Interviewer: The target is a probable chorismate pyruvate-lyase from a Methylococcaceae bacterium, possibly a single domain of it: MPQSYLFKRDPQWIAPISIRYKTLPDTLQSWLHENNSLTQRLRREWGEVRVQVLFEGWRVPFLSEQKKLTLPQKRLCLVREVLLYGNNVPLILARTVIPRATLNATHGHLGRLGTRPLGEILFSSPSLARQWLAISYVVPYCLKAPQMAFPTAMPTPLWGRCTRYSLQHQPILVSEFFLPNLIQT

The starting design is a 64-residue minibinder: MMTYKSMLSAQKKVLKGLIAHLNYEAAKRPSGKLSKEEVEFYSQPYFNEIDRIYEQYLEDEAKQ

Predicted complex (target, then binder):
Amino acid sequence: MPQSYLFKRDPQWIAPISIRYKTLPDTLQSWLHENNSLTQRLRREWGEVRVQVLFEGWRVPFLSEQKKLTLPQKRLCLVREVLLYGNNVPLILARTVIPRATLNATHGHLGRLGTRPLGEILFSSPSLARQWLAISYVVPYCLKAPQMAFPTAMPTPLWGRCTRYSLQHQPILVSEFFLPNLIQT
Amino acid sequence: MMTYKSMLSAQKKVLKGLIAHLNYEAAKRPSGKLSKEEVEFYSQPYFNEIDRIYEQYLEDEAKQ
């Protein structure tokens, strides 16, 4: 069973301060540094938000994700990969890695999202704490299905972020990758 | 599980992607060229991935 339906390889992660902001579109920088719910922002800026679940199941997360969660090697986590649409336009690829302890602490609710956006559950919790952020710059070679993400003629690197949250004192990783339609307009 | 040959093949594919990306961006400029700063910016994620592919090969070789 593949570790991801989105990525061939573990995405590369870099410190936010290492990014030269001058060559990034202002819109992209604004999304990378959004401190509030991306779902609420999508609704505000793009209208109706729709979630397409690409995959949800128990998988060994990427090595970088295991390290970010401080997990033993090869520990199974609930992995959810989705495509977020705003006004029927594909805008964000999201990958969430939920350790079993975190799923248990939330009484299984995170495993029963269906097509509900994760952000609605996450940002409604008073125990939510954002612990840290890393930035990713994913080259097209690393994508499994670039045509789903890139309706344009030329795939380019995806900018993304990985945020570690604490929820009920348990860790969760949320990675979001910003598609061209979000940043080119 | 990554062999030396498969490592080189993967790195070559990443490099081909970089060349295509640089040509695409240069064509959008009136000059038809990118500045040194722009080339360095667009190249960095591809070179980082090339390095990671090599490091994966070394890790796999050390386990054999």

Where does it sit?

Designer: Its helices lie against a surface that includes the target's Y137, V139, Y141, P157 and W159, along with the polar R9, Q12 and R20. Every structure and outcome here is an in silico prediction, and nothing is measured.

Interviewer: The first candidate makes H21S and E37Y in the binder. What do those residues do?

Designer: H21, in helix 1, rests on the target's T156 and P157, while E37, in helix 2, forms a salt bridge with its R20. Predicted affinity falls sharply, and no reliable pose emerges. Serine offers less packing surface and tyrosine has no charge, so either could be responsible.

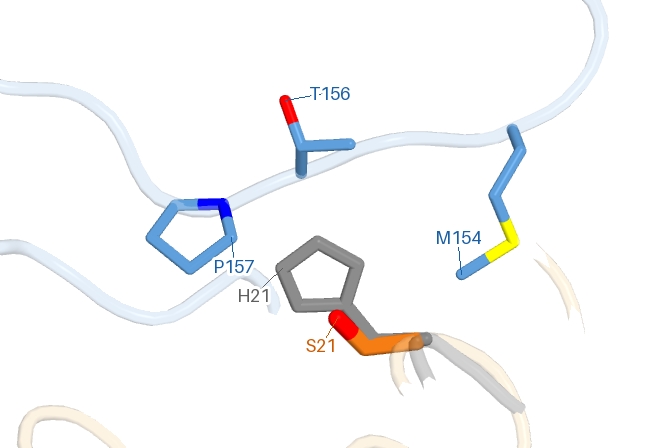
H21S overlaid on the baseline pose, with the old side chain gray, the new one orange and target residues M154, T156 and P157 blue. Dashes in these pictures mark polar contacts in a single prediction; the text counts only contacts that most of the models share.

Interviewer: What about V14I with Y24F?

Designer: Both are in helix 1, where V14 meets the target's Y141 and Y24 has no stable partner. The candidate is predicted to bind far more weakly, with its placement uncertain. These are conservative changes, and the contacts don't explain so large a drop.

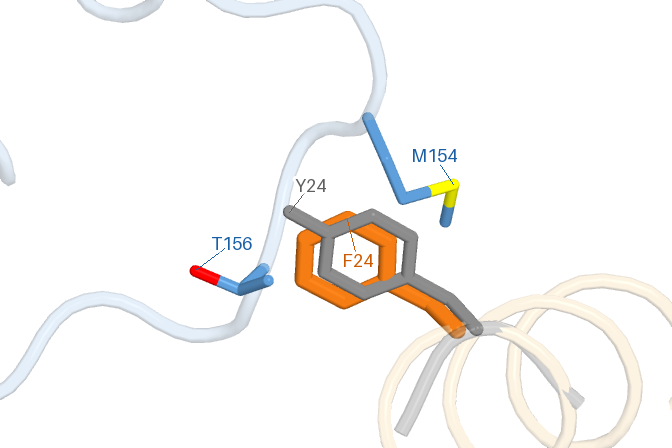
Y24F overlaid on the baseline pose near target M154 and T156.

Interviewer: And Y24E with R52Y?

Designer: Besides replacing Y24, this removes helix 2's R52, which hydrogen-bonds to the target's D10 backbone and leans on Q12. Computed binding goes down, without a dependable pose. A rigid ring may be unable to reproduce that backbone bond.

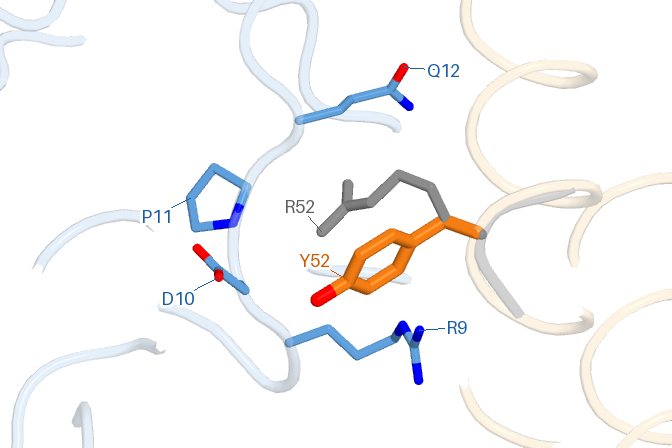
R52Y overlaid on the baseline pose beside target R9, D10 and Q12.

Interviewer: How does Y24H fare with Q56E?

Designer: Y24 lacks a lasting contact, and Q56, in helix 2, only grazes the target's R9. The pair is predicted to diminish binding. Glutamate could in principle attract R9, but the pose is too uncertain to show that or to assign blame.

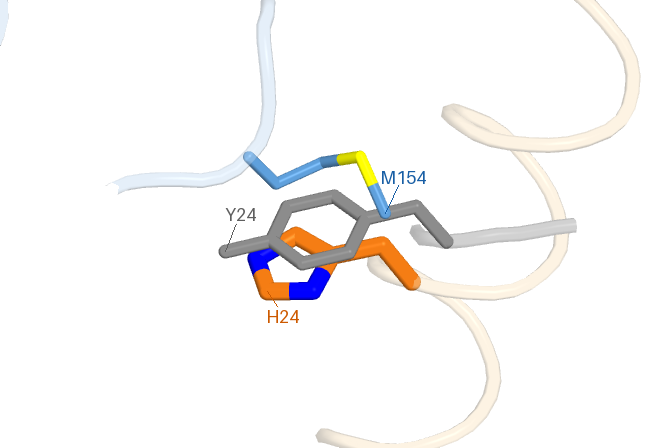
Y24H near target M154.

Interviewer: What happens with A10L and R52I?

Designer: The binder's A10, in helix 1, sits against the target's Y141, and R52 holds the D10 backbone. This candidate is predicted to bind worse and has no settled pose. Leucine may crowd Y141, and isoleucine's side chain cannot hydrogen-bond.

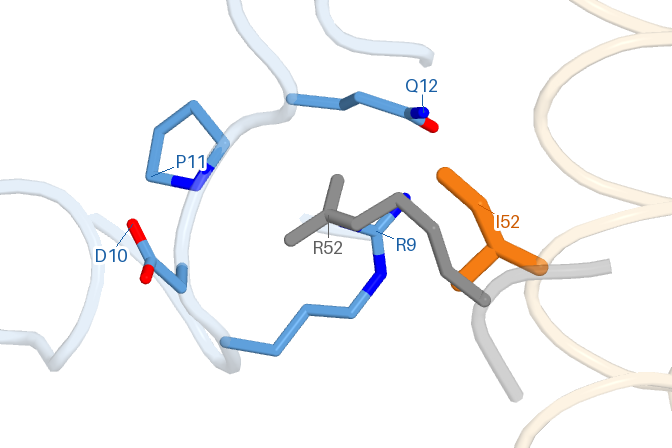
R52I beside target R9, D10 and Q12.

Interviewer: And F41Y alone?

Designer: F41, in helix 2, nestles among the target's T23, L24 and W159. Predicted affinity falls, and the pose becomes unreliable. The only addition is a hydroxyl, which suggests this largely nonpolar patch lacks room or a partner for it.

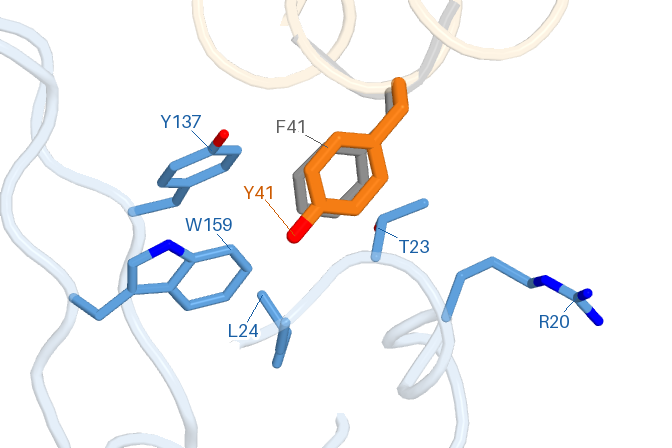
F41Y overlaid on the baseline pose among target T23, L24 and W159.

Interviewer: What does R29K do?

Designer: R29 lies in a binder loop, with no consistent hold on the target. The mutation is predicted to boost binding, so it enters the baseline. Lysine makes no lasting contact either, which leaves the gain unexplained.

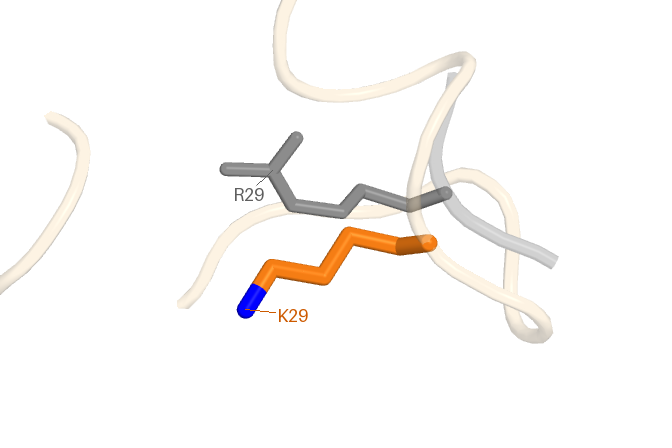
R29K, with no target residue close enough to draw.

Interviewer: Next come P45L and Q56E.

Designer: P45, in helix 2, touches the target's Y137 and makes a backbone hydrogen bond with Q12, while Q56 just brushes R9. Computed binding goes up substantially, and both mutations join the baseline.

L45 reaches W159 as well as Y137, and the backbone bond now goes to Y137. E56 forms a salt bridge with R9, though the binder's H21 and Y46 lose contacts with P155. Leucine plausibly covers the aromatic patch better, and it suits a helix better than proline. Still, the credit can't be divided, and Q56E also appears in the Y24H candidate, where predicted binding drops.

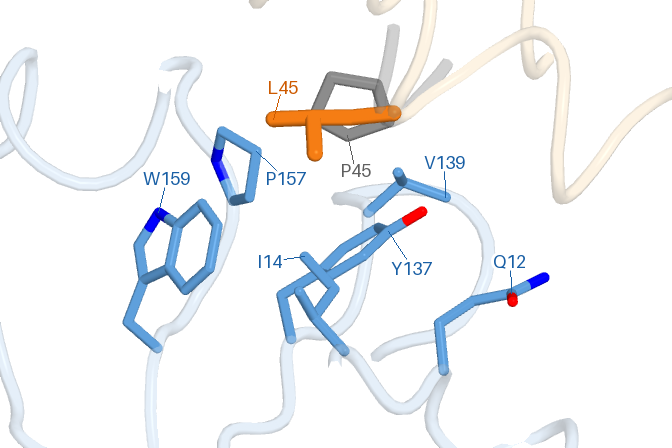
P45L among target Q12, Y137 and W159.

Interviewer: How about V14F with E37Q?

Designer: V14 rests on the target's Y141, and in this baseline E37 only skims R20. The candidate is predicted to bind much worse, with no trustworthy pose. Phenylalanine may be too bulky beside Y141, and glutamine gives up any charge attraction to R20.

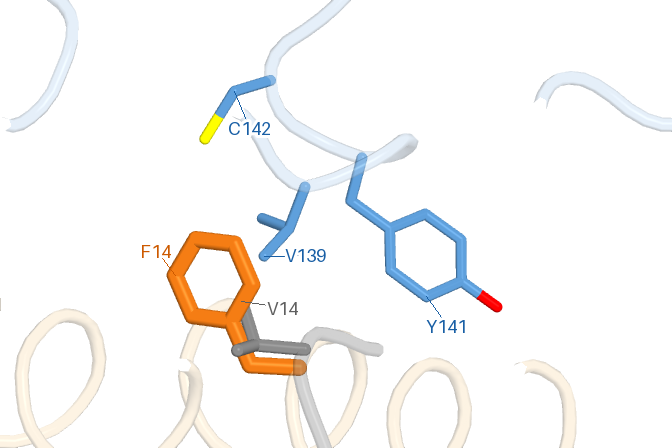
V14F near target V139, Y141 and C142.

Interviewer: And A20V with Y24N?

Designer: The binder's A20, in helix 1, lightly touches the target's P155, and Y24 now lies across P155 and T156. Predicted affinity falls steeply. N24 meets M154 instead, V20 barely reaches M154, and the binder's Y42 picks up T23. Losing a broad ring against that target loop may be the cost, though valine could contribute.

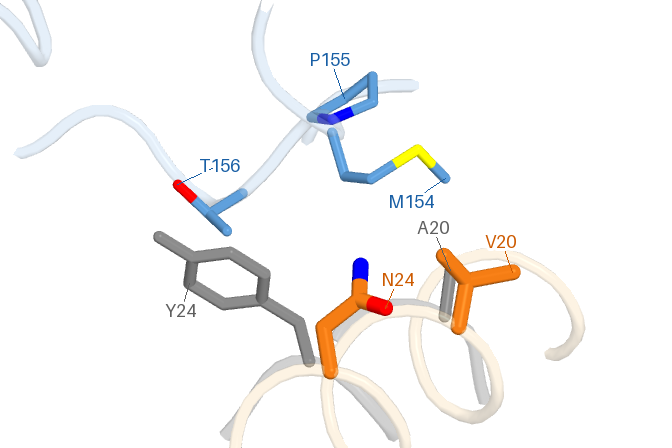
Y24N and A20V beside target M154, P155 and T156.

Interviewer: What comes of E25D and E49M?

Designer: E25, in helix 1, grazes the target's T156. E49, in helix 2, forms a salt bridge with R9, hydrogen-bonds to Q12 and lies against V139 and C142. The pair is predicted to bind more weakly.

D25 still grazes T156. M49 touches Q12, V139 and C142 but makes neither polar bond, and the binder's R52 loses its grip on D10. Giving up these polar links together, with nothing to replace them, may account for the drop.

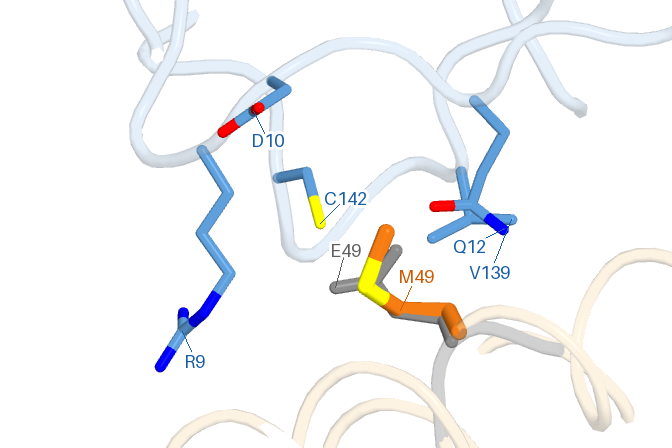
E49M among target R9, Q12, V139 and C142.

Interviewer: What about Y46F with E56V?

Designer: Y46, in helix 2, covers the target's V139, P140 and P157, and E56 pairs with R9. Computed binding goes down a long way, and no convincing pose remains. Valine cannot form the salt bridge, but the missing tyrosine hydroxyl might matter too.

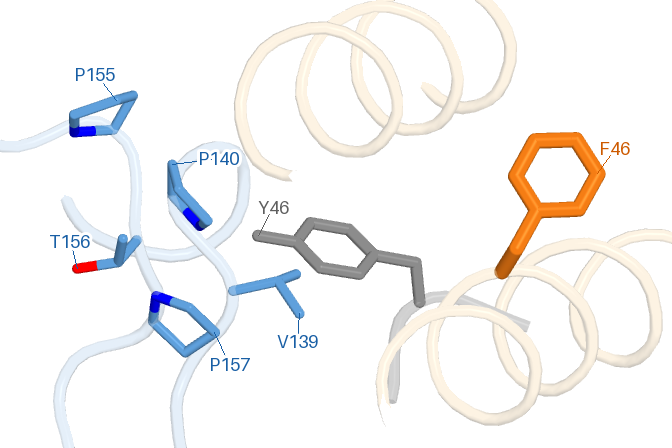
Y46F overlaid on the baseline pose near target V139, P140 and P157.

Interviewer: And E49V with R52Q?

Designer: E49 bonds with the target's R9 and Q12. R52 holds the D10 backbone but puts its positive charge near R9. This candidate is predicted to bind more tightly and becomes the baseline.

V49 sits against Q12 and V139. Q52 keeps the D10 bond, hydrogen-bonds to Q12 and lies against R9. So the salt bridge from position 49 is dispensable here, perhaps because glutamine removes the repulsion and takes over the Q12 bond, unlike in the E49M candidate. Neither mutation is tested alone.

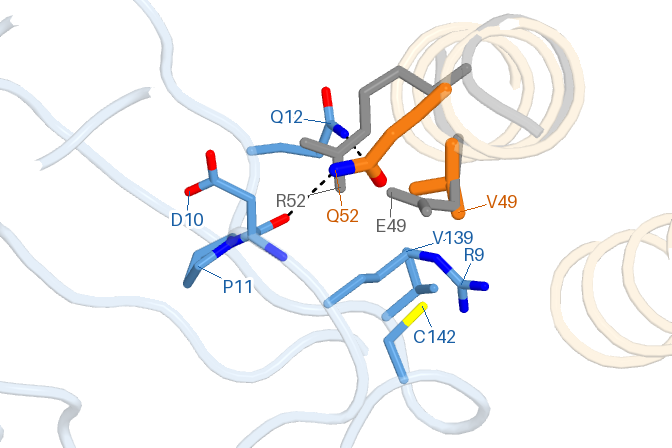
R52Q and E49V among target R9, D10, Q12 and V139.

Interviewer: How do E37D and L45Y fare?

Designer: In this baseline E37 has a salt bridge with the target's R20, and L45 lies on Y137 and W159. Together they are predicted to diminish binding greatly. The shorter D37 hardly reaches R20. Y45 keeps leucine's partners, but the binder's F41 loses W159 and Q52 loses R9. The larger ring may push its neighbors away, on top of the lost salt bridge.

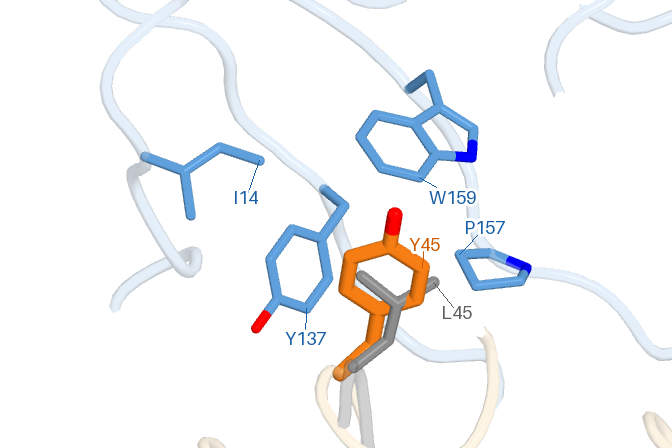
L45Y beside target I14, Y137 and W159.

Interviewer: What about K13R with V14K?

Designer: K13 and V14, in helix 1, both press on the target's Y141. Predicted affinity falls heavily, and the pose is in doubt. A long, charged lysine probably fits poorly in valine's nonpolar spot, though arginine may share the blame.

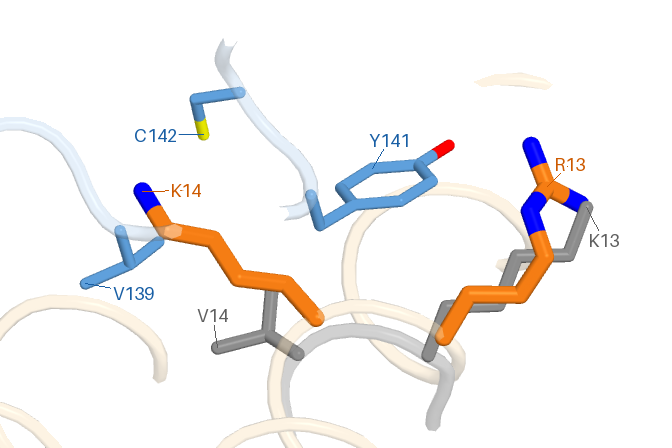
V14K and K13R overlaid on the baseline pose near target V139, Y141 and C142.

Interviewer: Which design is best overall?

Designer: The one carrying R29K, P45L, E49V, R52Q and Q56E. It has a confidently modelled interface and is predicted to bind far better than the start: MMTYKSMLSAQKKVLKGLIAHLNYEAAKKPSGKLSKEEVEFYSQLYFNVIDQIYEEYLEDEAKQ

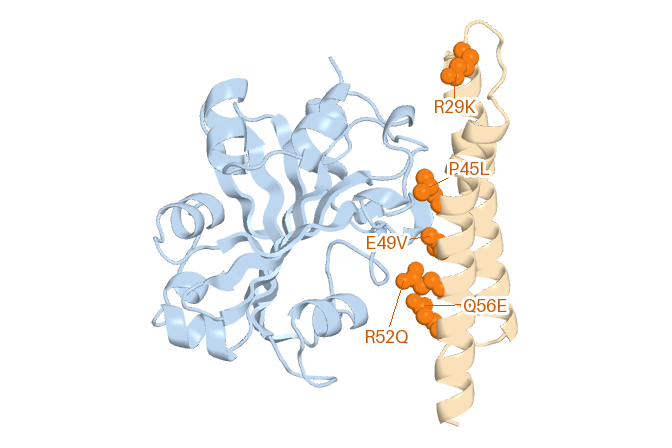
The final complex, with the target pale blue, the binder pale orange and side chains that differ from the start as orange spheres.

Interviewer: So what does this target want from a binder?

Designer: The predictions favor nonpolar packing flanked by matched polar groups. On helix 2, that means phenylalanine at 41 against the target's T23, L24 and W159, leucine at 45 on Y137 and W159, and tyrosine at 46 over V139, P140 and P157. Glutamates at 37 and 56 reach the target's R20 and R9, and neutral glutamine at 52, paired with valine at 49, bonds to D10 and Q12. On helix 1, A10, K13 and V14 gather around the target's Y141, while H21 and Y24 cover the loop from M154 to P157.

The predictions disfavor a hydroxyl on the ring at 41. More tentatively, since these mutations come in pairs, they argue against larger side chains at 10, 14 and 45, replacing H21 or Y24, shortening or neutralizing the glutamates at 37 and 56, and hydrophobic residues at 52.